# Substitutions in an antibody Fv against an Lcl C-terminal domain-containing protein

The target is an Lcl C-terminal domain-containing protein from Betaproteobacteria: MVYDRAADLTWLIDWNAAAGSAFDDGSSAQDGRMSWASAMAWADALQWGGVDDWRLPTAVPCFGFGCQNSEIGRLWYEVLGNRAGLPAVNTEPFEHVAFAPYWTGTAQAGAPAQAWYFNTLGGSQNLLPLAAQAHAVAVRQGDVLSQVPEPPMAWLALAGLAITACASRRLRPAAQP

The starting Fv, with its heavy chain (HC) and light chain (LC) each numbered sequentially: VH: EVQLVESGGGLVQPKGSLKLSCAASGFIFSIFEMNWVRQAPGKGLEWVARIEDKTLDYVTYYADSVKDRFTISRDDSQSMLYLQMNNLKTEDTAMYYCVRDLGDYWGQGTSVTVSS VL: DIQMTQSPASLSASVGETVTITCRASGNIYKDLAWFQQKQGKSPQLLVYNANTLKDGVPSRFSGSGSGTQYSLKINSLQPEDFGSYYCQHLTFFPLTFGGGTKLEIK

Backbone model:
Amino acid sequence: MVYDRAADLTWLIDWNAAAGSAFDDGSSAQDGRMSWASAMAWADALQWGGVDDWRLPTAVPCFGFGCQNSEIGRLWYEVLGNRAGLPAVNTEPFEHVAFAPYWTGTAQAGAPAQAWYFNTLGGSQNLLPLAAQAHAVAVRQGDVLSQVPEPPMAWLALAGLAITACASRRLRPAAQP
Amino acid sequence: EVQLVESGGGLVQPKGSLKLSCAASGFIFSIFEMNWVRQAPGKGLEWVARIEDKTLDYVTYYADSVKDRFTISRDDSQSMLYLQMNNLKTEDTAMYYCVRDLGDYWGQGTSVTVSS
Amino acid sequence: DIQMTQSPASLSASVGETVTITCRASGNIYKDLAWFQQKQGKSPQLLVYNANTLKDGVPSRFSGSGSGTQYSLKINSLQPEDFGSYYCQHLTFFPLTFGGGTKLEIK
Repeated sequence: MVYDRAADLTWLIDWNAAAGSAFDDGSSAQDGRMSWASAMAWADALQWGGVDDWRLPTAVPCFGFGCQNSEIGRLWYEVLGNRAGLPAVNTEPFEHVAFAPYWTGTAQAGAPAQAWYFNTLGGSQNLLPLAAQAHAVAVRQGDVLSQVPEPPMAWLALAGLAITACASRRLRPAAQP
Repeated sequence: EVQLVESGGGLVQPKGSLKLSCAASGFIFSIFEMNWVRQAPGKGLEWVARIEDKTLDYVTYYADSVKDRFTISRDDSQSMLYLQMNNLKTEDTAMYYCVRDLGDYWGQGTSVTVSS
Repeated sequence: DIQMTQSPASLSASVGETVTITCRASGNIYKDLAWFQQKQGKSPQLLVYNANTLKDGVPSRFSGSGSGTQYSLKINSLQPEDFGSYYCQHLTFFPLTFGGGTKLEIK
């Protein structure tokens, strides 16, 4: 898990975590691509790092490259420093990042109904019909390491608590929770 | 410098066929979705077709007026966009523009005239 | 399909005036609206996208606004080089329809 202090959001570190799950309903059960409904259900069912309040990231309506106000877009452009319309060069500390569309949890009514996606290939944001296939990553509000089951590293010196191997390292722009 | 250069326009009889090309340079073509937009003489702009990039399986979309007659395609290795136009009608007479993504770059256009 | 109603169809104004062109969508387009300028004999050029974001290099006298179904392009302190045709386009739902256009003539 990766904590973004400025946004007060915790991201799942593995950006292909749904691959091979029951929710991976794409053309291959191992590719991590799924319908919007399956991606929503995957994030809702996710239990990881002692928490169960995971969700898909949200989007602000914005078409094209350089959309920085959506949760993925802000992470991608502001935190990671990737450039619009160019291949991504900065994905650390995240693992197994696909350079392809990722669903957001933000849908829009219509015929057909659509949801916003962020394409990590070049940093574009757009709408897809809900039945299309895209990847998913999970986010939740707040720092997981502030939870009792996964105490912060600073607590090791004061309370003698063990740092759990299940807790992801904390990450923020420039690395501090 | 981003450049889009259309070619392949000309005069064609009704029910004829024509293939338009657009050569792209100055950017990584495979990242961007591409469109064709047309403009009949003295008229407004009409969106014709769009093709997604490889990460969206090259899905295509068409205006109703051209559906089943026109085929948009791309060759990412050559940075080329195509429009195959079949069963042409006089109302297809227009300047045809190659357009990147949301319209941030347009080619100069290639003229198509469908007339007996 | 989303219909784009653009007004006025034509407009005459003097250098230095402020003009406003409007575009109404038949349904919510979530600010997925672009404005284009086309000078006579030239290809269209993007001015504004996402309703209110100026493309780099576009003079600051141009501004876009709006939300939902109603959008506007404002040109402050009109210059001789601003004459031409203006088009809105929505980018939300296929087909990606344009407005009917506004011909701006300088008096």

Every structure and binding outcome here is a computed prediction, and none has been measured.

## 1. HC D53S

The predicted binding outcome for HC D53S, with the starting design as parent, is a large loss. In the parent, HC D53 of CDR-H2 only grazes target N119 and L121. With serine, the complex can no longer be modelled reliably. Such light contact does not explain the size of the effect, though the carboxylate may help hold CDR-H2 in shape. The parent is kept.

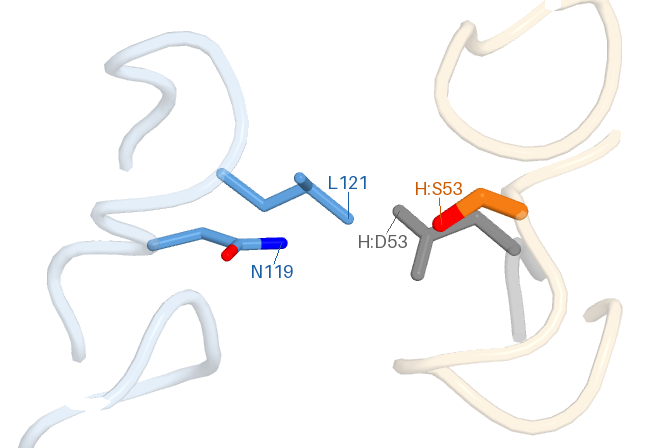
HC D53S near target N119 and L121, with the old side chain in gray, the new one in orange and target residues in blue. Here and below, any dashes link polar atoms that lie close in one sampled model; the text counts only contacts that most of the models share.

## 2. HC F32Y

For HC F32Y, predicted affinity is essentially unaltered. HC F32, in CDR-H1, rests against target loop residues F65 and G85. Tyrosine keeps the contact with F65 and forms a hydrogen bond to the backbone of G85. A hydroxyl must give up water to make such a bond, which may be why it brings no net benefit. Phenylalanine stays.

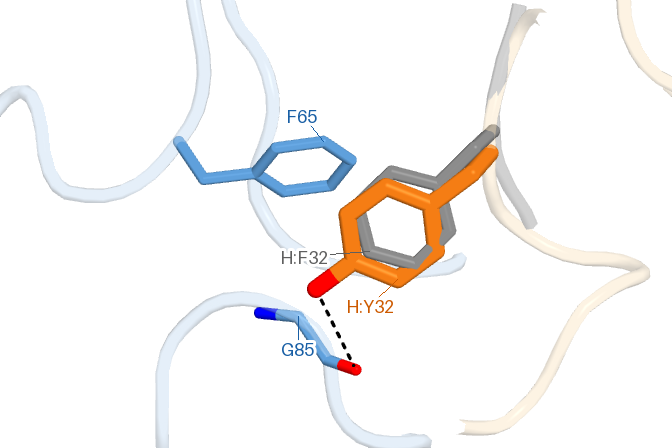
HC F32Y beside target F65 and G85.

## 3. HC D57L

Consider HC D57L, which is predicted to worsen binding. HC D57, in CDR-H2, forms a salt bridge with R33 in a target loop. Leucine is similar in shape but uncharged, and it only brushes the arginine. Loss of the charge pair is the likely cause, and the candidate is set aside.

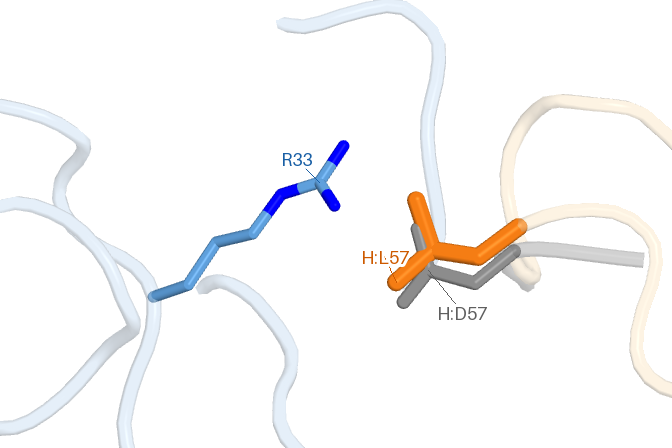
HC D57L beside target R33.

## 4. HC I28G and HC D57G

For HC I28G with HC D57G, the modelled outcome against the parent is a large loss. HC I28, in CDR-H1, lies against target P87, while HC D57 pairs with target R33. Glycine removes both side chains and makes each loop more flexible, and no dependable binding arrangement emerges. Candidate 3 suggests that the missing salt bridge contributes, but the share of each substitution is unknown. Neither is retained.

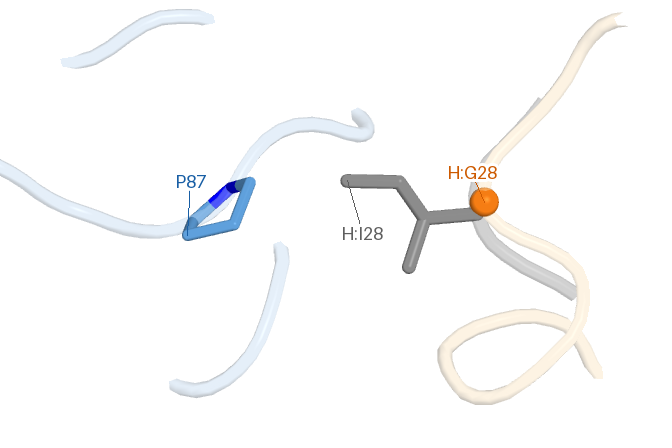
HC I28G near target P87, with the candidate laid onto the parent's pose.

## 5. HC S30K

With HC S30K, computed affinity is about the same as the parent's. Serine at this CDR-H1 position makes only glancing contact with target L121, and so does lysine. The long, charged side chain probably stays in solvent, where it neither helps nor obstructs. The starting design remains the parent.

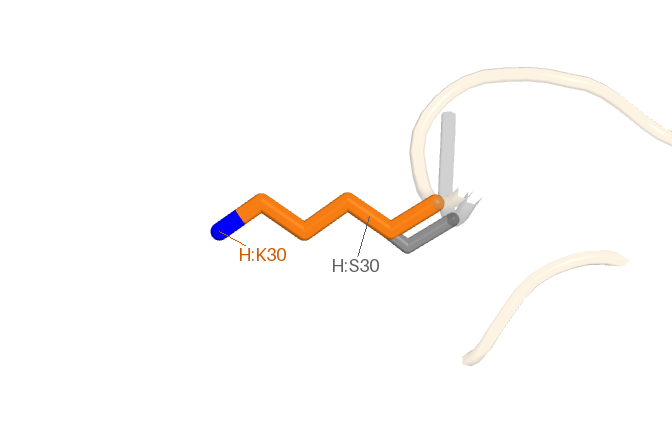
HC S30K, with no target residue close enough to be drawn.

## 6. LC K31N, LC D32N and LC F94V

Consider LC K31N, LC D32N and LC F94V, which together are expected to improve binding. Of these positions, only LC 32 in CDR-L1 holds a steady contact, lying against target F63 both before and after. LC 31 in CDR-L1 and LC 94 in CDR-L3 have no lasting contact with the target in either form. On the other chain, HC I31 gains a contact with target G85.

A neutral amide may suit the aromatic ring of target F63 better than a carboxylate, or the Fv may settle a little differently. No single substitution can be credited, and all three pass into the new parent.

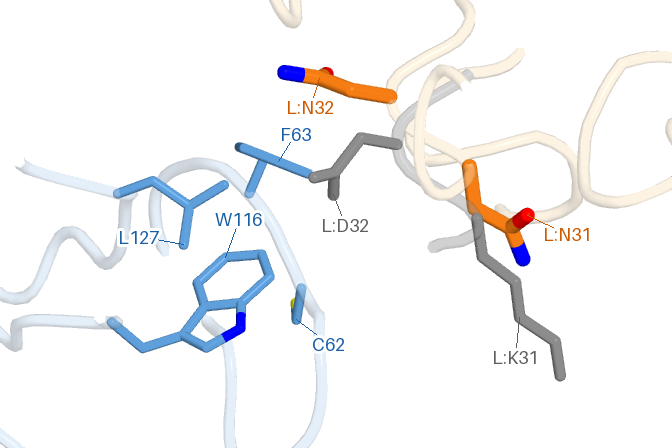
LC D32N and LC K31N, with target C62, F63, W116 and L127.

## 7. LC L96A

The predicted outcome for LC L96A, relative to candidate 6, is a gain. Neither leucine nor alanine at this CDR-L3 position touches the target consistently. Its neighbours respond, however: LC T92 now meets target F63, and LC F93 meets target Q114. The effect therefore appears indirect, perhaps because a smaller side chain gives the loop room to shift. This candidate becomes the parent.

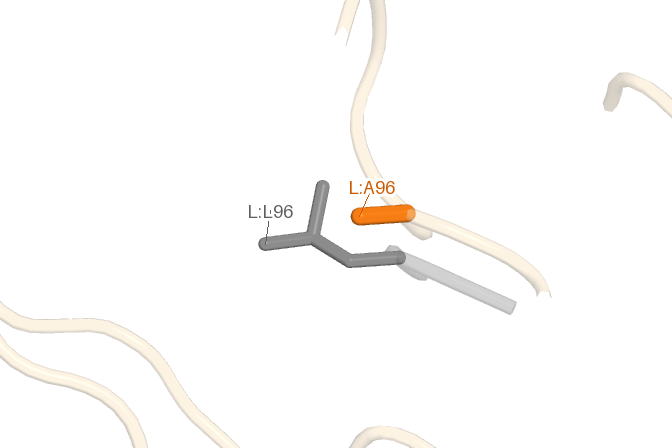
LC L96A, with no target residue near enough to be shown.

## 8. HC I31R and LC I29F

For HC I31R with LC I29F, predicted affinity is severely compromised. In the parent, HC I31 of CDR-H1 nestles among target F65, G85, L86, P87, L121 and G122, a nonpolar patch built from several loops. LC I29, in CDR-L1, only skims target F63. The candidate yields no trustworthy model of the complex.

Arginine would bring length and charge to a site that offers no acidic partner, making it the likelier cause. The larger phenylalanine could also distort CDR-L1, and the two effects are not separated. Candidate 7 remains the parent.

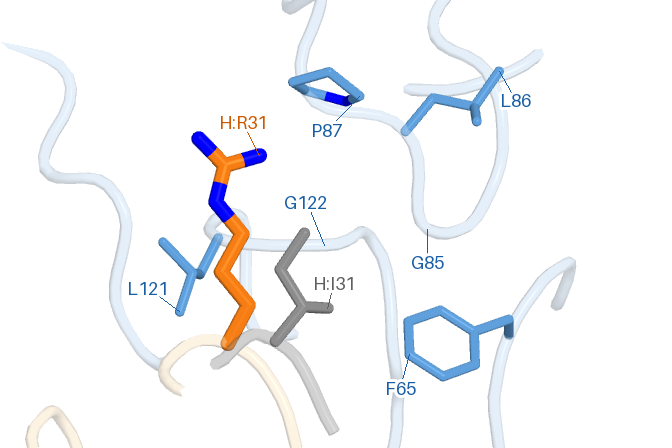
HC I31R among target F65, G85, L86, P87, L121 and G122.

## 9. HC L102N, LC N32Q and LC A96L

Consider HC L102N, LC N32Q and LC A96L, a combination modelled to weaken binding. HC L102, in CDR-H3, lightly touches target F63 and G64, whereas asparagine makes no steady contact. LC 32 still lies against target F63 as glutamine, and LC 96 remains out of regular contact. Elsewhere, HC D101 loses target F65, LC T92 loses target F63, and LC F93 loses target Q114.

These LC contacts are the ones that appear with LC L96A, so restoring leucine plausibly undoes that benefit. The other substitutions may add to the loss, and none of the three is kept.

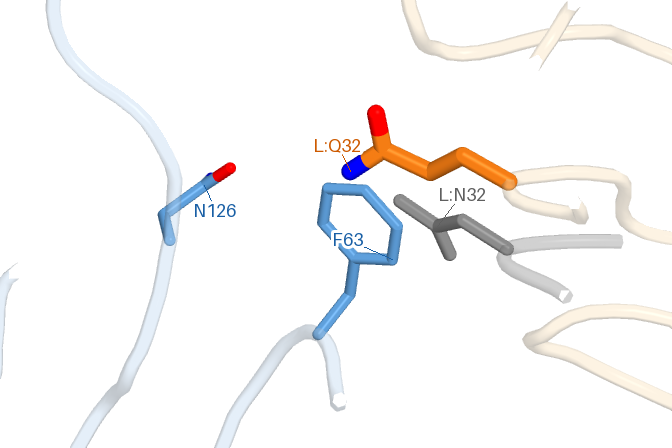
LC N32Q with target F63 and N126.

## 10. LC Y30F and LC N32D

The computed outcome for LC Y30F with LC N32D, compared with the parent, is a wash. LC Y30, in CDR-L1, leans on Q108 in a target strand. Phenylalanine, lacking the hydroxyl, keeps that contact and also reaches target F63. LC 32 stays against F63 on returning to aspartate.

Either both substitutions matter little or their effects cancel. This is a reason for caution in attributing the predicted gain of candidate 6 to LC D32N. The parent is unchanged.

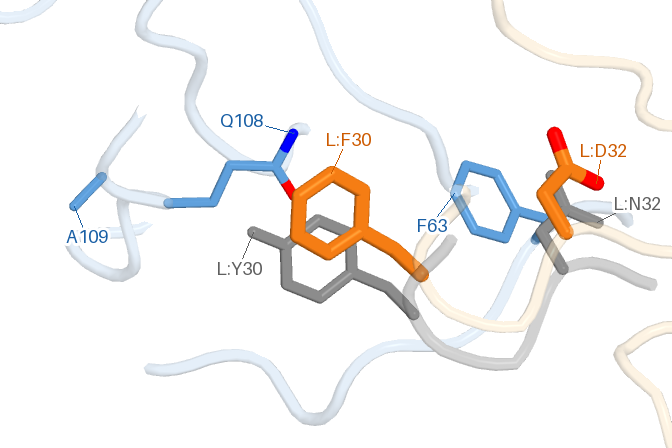
LC Y30F and LC N32D, with target F63, Q108 and A109.

## 11. HC L102Q and LC Y30L

With HC L102Q and LC Y30L, predicted affinity is improved. Glutamine at HC 102 keeps the same faint contact with target F63 and G64 as leucine. At LC 30, leucine touches both target F63 and Q108, where tyrosine engages only Q108. Meanwhile, LC T92 parts from target F63 and LC F93 from target Q114, so those contacts seem dispensable.

A compact hydrocarbon side chain may fit well beside the F63 ring. Yet phenylalanine reaches the same residues in candidate 10 without a net benefit, and a polar glutamine may better suit the fringe of the interface at HC 102. The credit stays with the pair, and both enter the new parent.

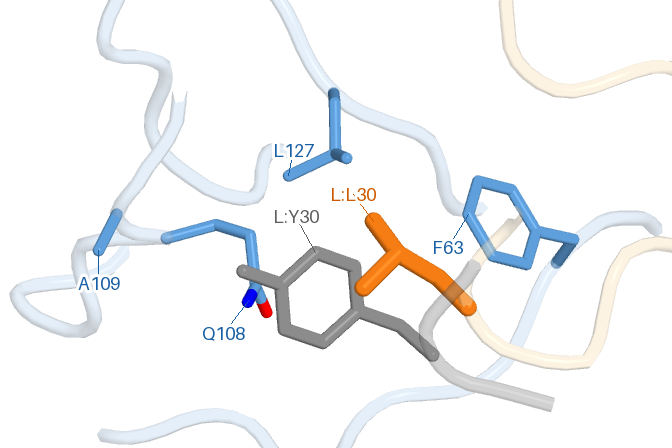
LC Y30L with target F63, Q108, A109 and L127.

## 12. HC D53W and LC N50K

Consider HC D53W with LC N50K, a pair predicted to worsen binding sharply. In the current parent, HC D53 sits against target L121. LC N50, in CDR-L2, contacts target F63 and hydrogen bonds to its backbone. After the substitutions, the Fv cannot be placed on the target with confidence.

Tryptophan may crowd CDR-H2, and lysine is unlikely to reproduce the geometry of the short asparagine amide. Candidate 1 already shows that HC 53 is sensitive, so the cost of LC N50K alone is uncertain. Both are discarded.

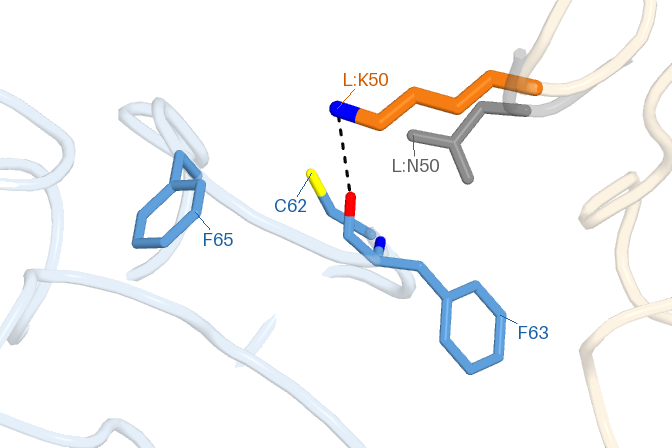
LC N50K with target C62, F63 and F65.

## 13. HC T55S, LC L30Y and LC N32Q

For HC T55S, LC L30Y and LC N32Q together, the expected outcome against the parent is a loss. HC T55, in CDR-H2, hydrogen bonds to target N119 while touching target A100, P101 and L121. Serine keeps the bond and the A100 contact but loses P101 and L121, presumably for want of the methyl group.

Tyrosine at LC 30 keeps target Q108 and hydrogen bonds to the backbone of target A109, but gives up F63. Glutamine at LC 32 shifts from target F63 to W116, while HC Q102 closes in on F63. The new interactions appear not to repay the lost nonpolar contact, although no substitution is isolated. Candidate 11 remains the parent.

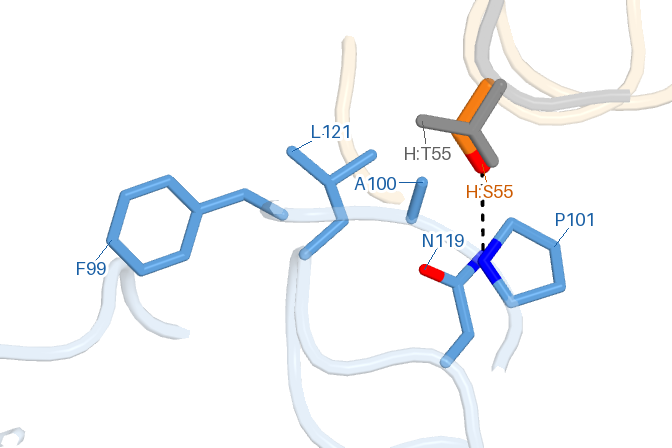
HC T55S with target F99, A100, P101, N119 and L121.

## 14. HC L56W

For HC L56W, modelled affinity is heavily compromised. HC L56, in CDR-H2, lies against the target strand residues P101 and L128. Tryptophan keeps both contacts and adds target Y117, to which it also hydrogen bonds. The contacts alone do not account for the result. The bulky indole may fit only with strain, a reminder that a side chain can touch more without fitting better. Leucine stays.

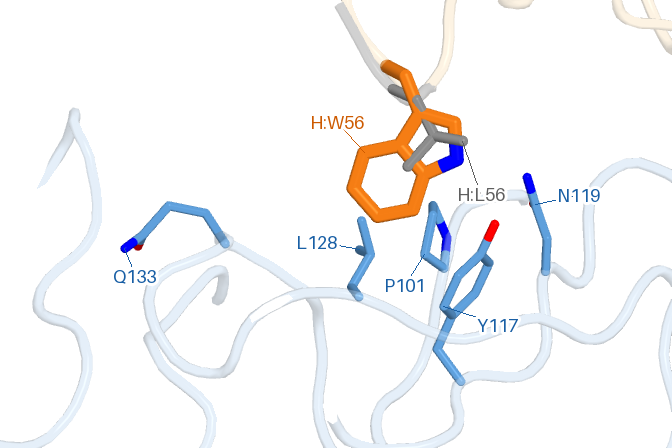
HC L56W with target P101, Y117, N119, L128 and Q133.

## The resulting design

Candidate 11 is the best overall and is predicted to bind far better than the starting Fv, with a confidently modelled interface. It carries HC L102Q together with LC Y30L, K31N, D32N, F94V and L96A.

Its sequence is: VH: EVQLVESGGGLVQPKGSLKLSCAASGFIFSIFEMNWVRQAPGKGLEWVARIEDKTLDYVTYYADSVKDRFTISRDDSQSMLYLQMNNLKTEDTAMYYCVRDQGDYWGQGTSVTVSS VL: DIQMTQSPASLSASVGETVTITCRASGNILNNLAWFQQKQGKSPQLLVYNANTLKDGVPSRFSGSGSGTQYSLKINSLQPEDFGSYYCQHLTFVPATFGGGTKLEIK

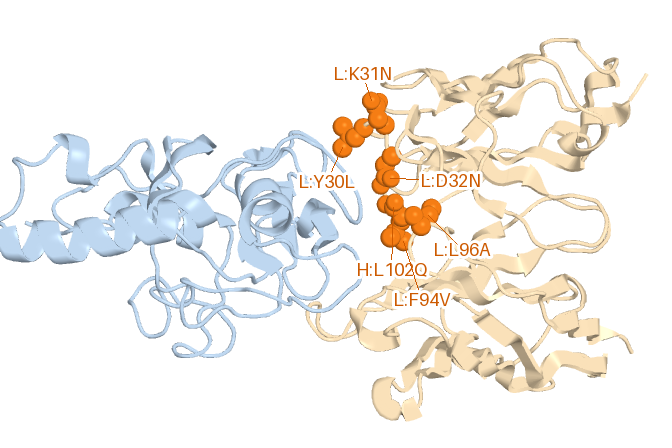
The final complex, with the target in pale blue, the binder in pale orange and the side chains that differ from the start as orange spheres.

## What the predictions favor against this target

On the HC, the predictions favor keeping the original CDR-H1 and CDR-H2 contacts. Nonpolar HC I28 and I31 cover the target loops around P87 and L121, and an aromatic ring at HC 32, either phenylalanine or tyrosine, meets target F65. CDR-H2 does best with aspartate at 53, threonine at 55 to combine nonpolar contact with a bond to target N119, leucine at 56 against target P101 and L128, and an acid at 57 for target R33.

The LC gathers around target F63. The favored arrangement has leucine at LC 30, asparagine at LC 32 and the backbone hydrogen bond from LC N50, though none of these is tested alone. A small residue at LC 96 helps without steadily touching the target.

The clearest changes to avoid are serine at HC 53, tryptophan at HC 56 and loss of the charge at HC 57. Arginine at HC 31, glycine at HC 28, serine at HC 55, glutamine at LC 32 and lysine at LC 50 are also suspect, but only as parts of losing combinations. Overall, the predictions favor modest side chains that fit the target's nonpolar surfaces over added bulk or extra hydrogen bonds.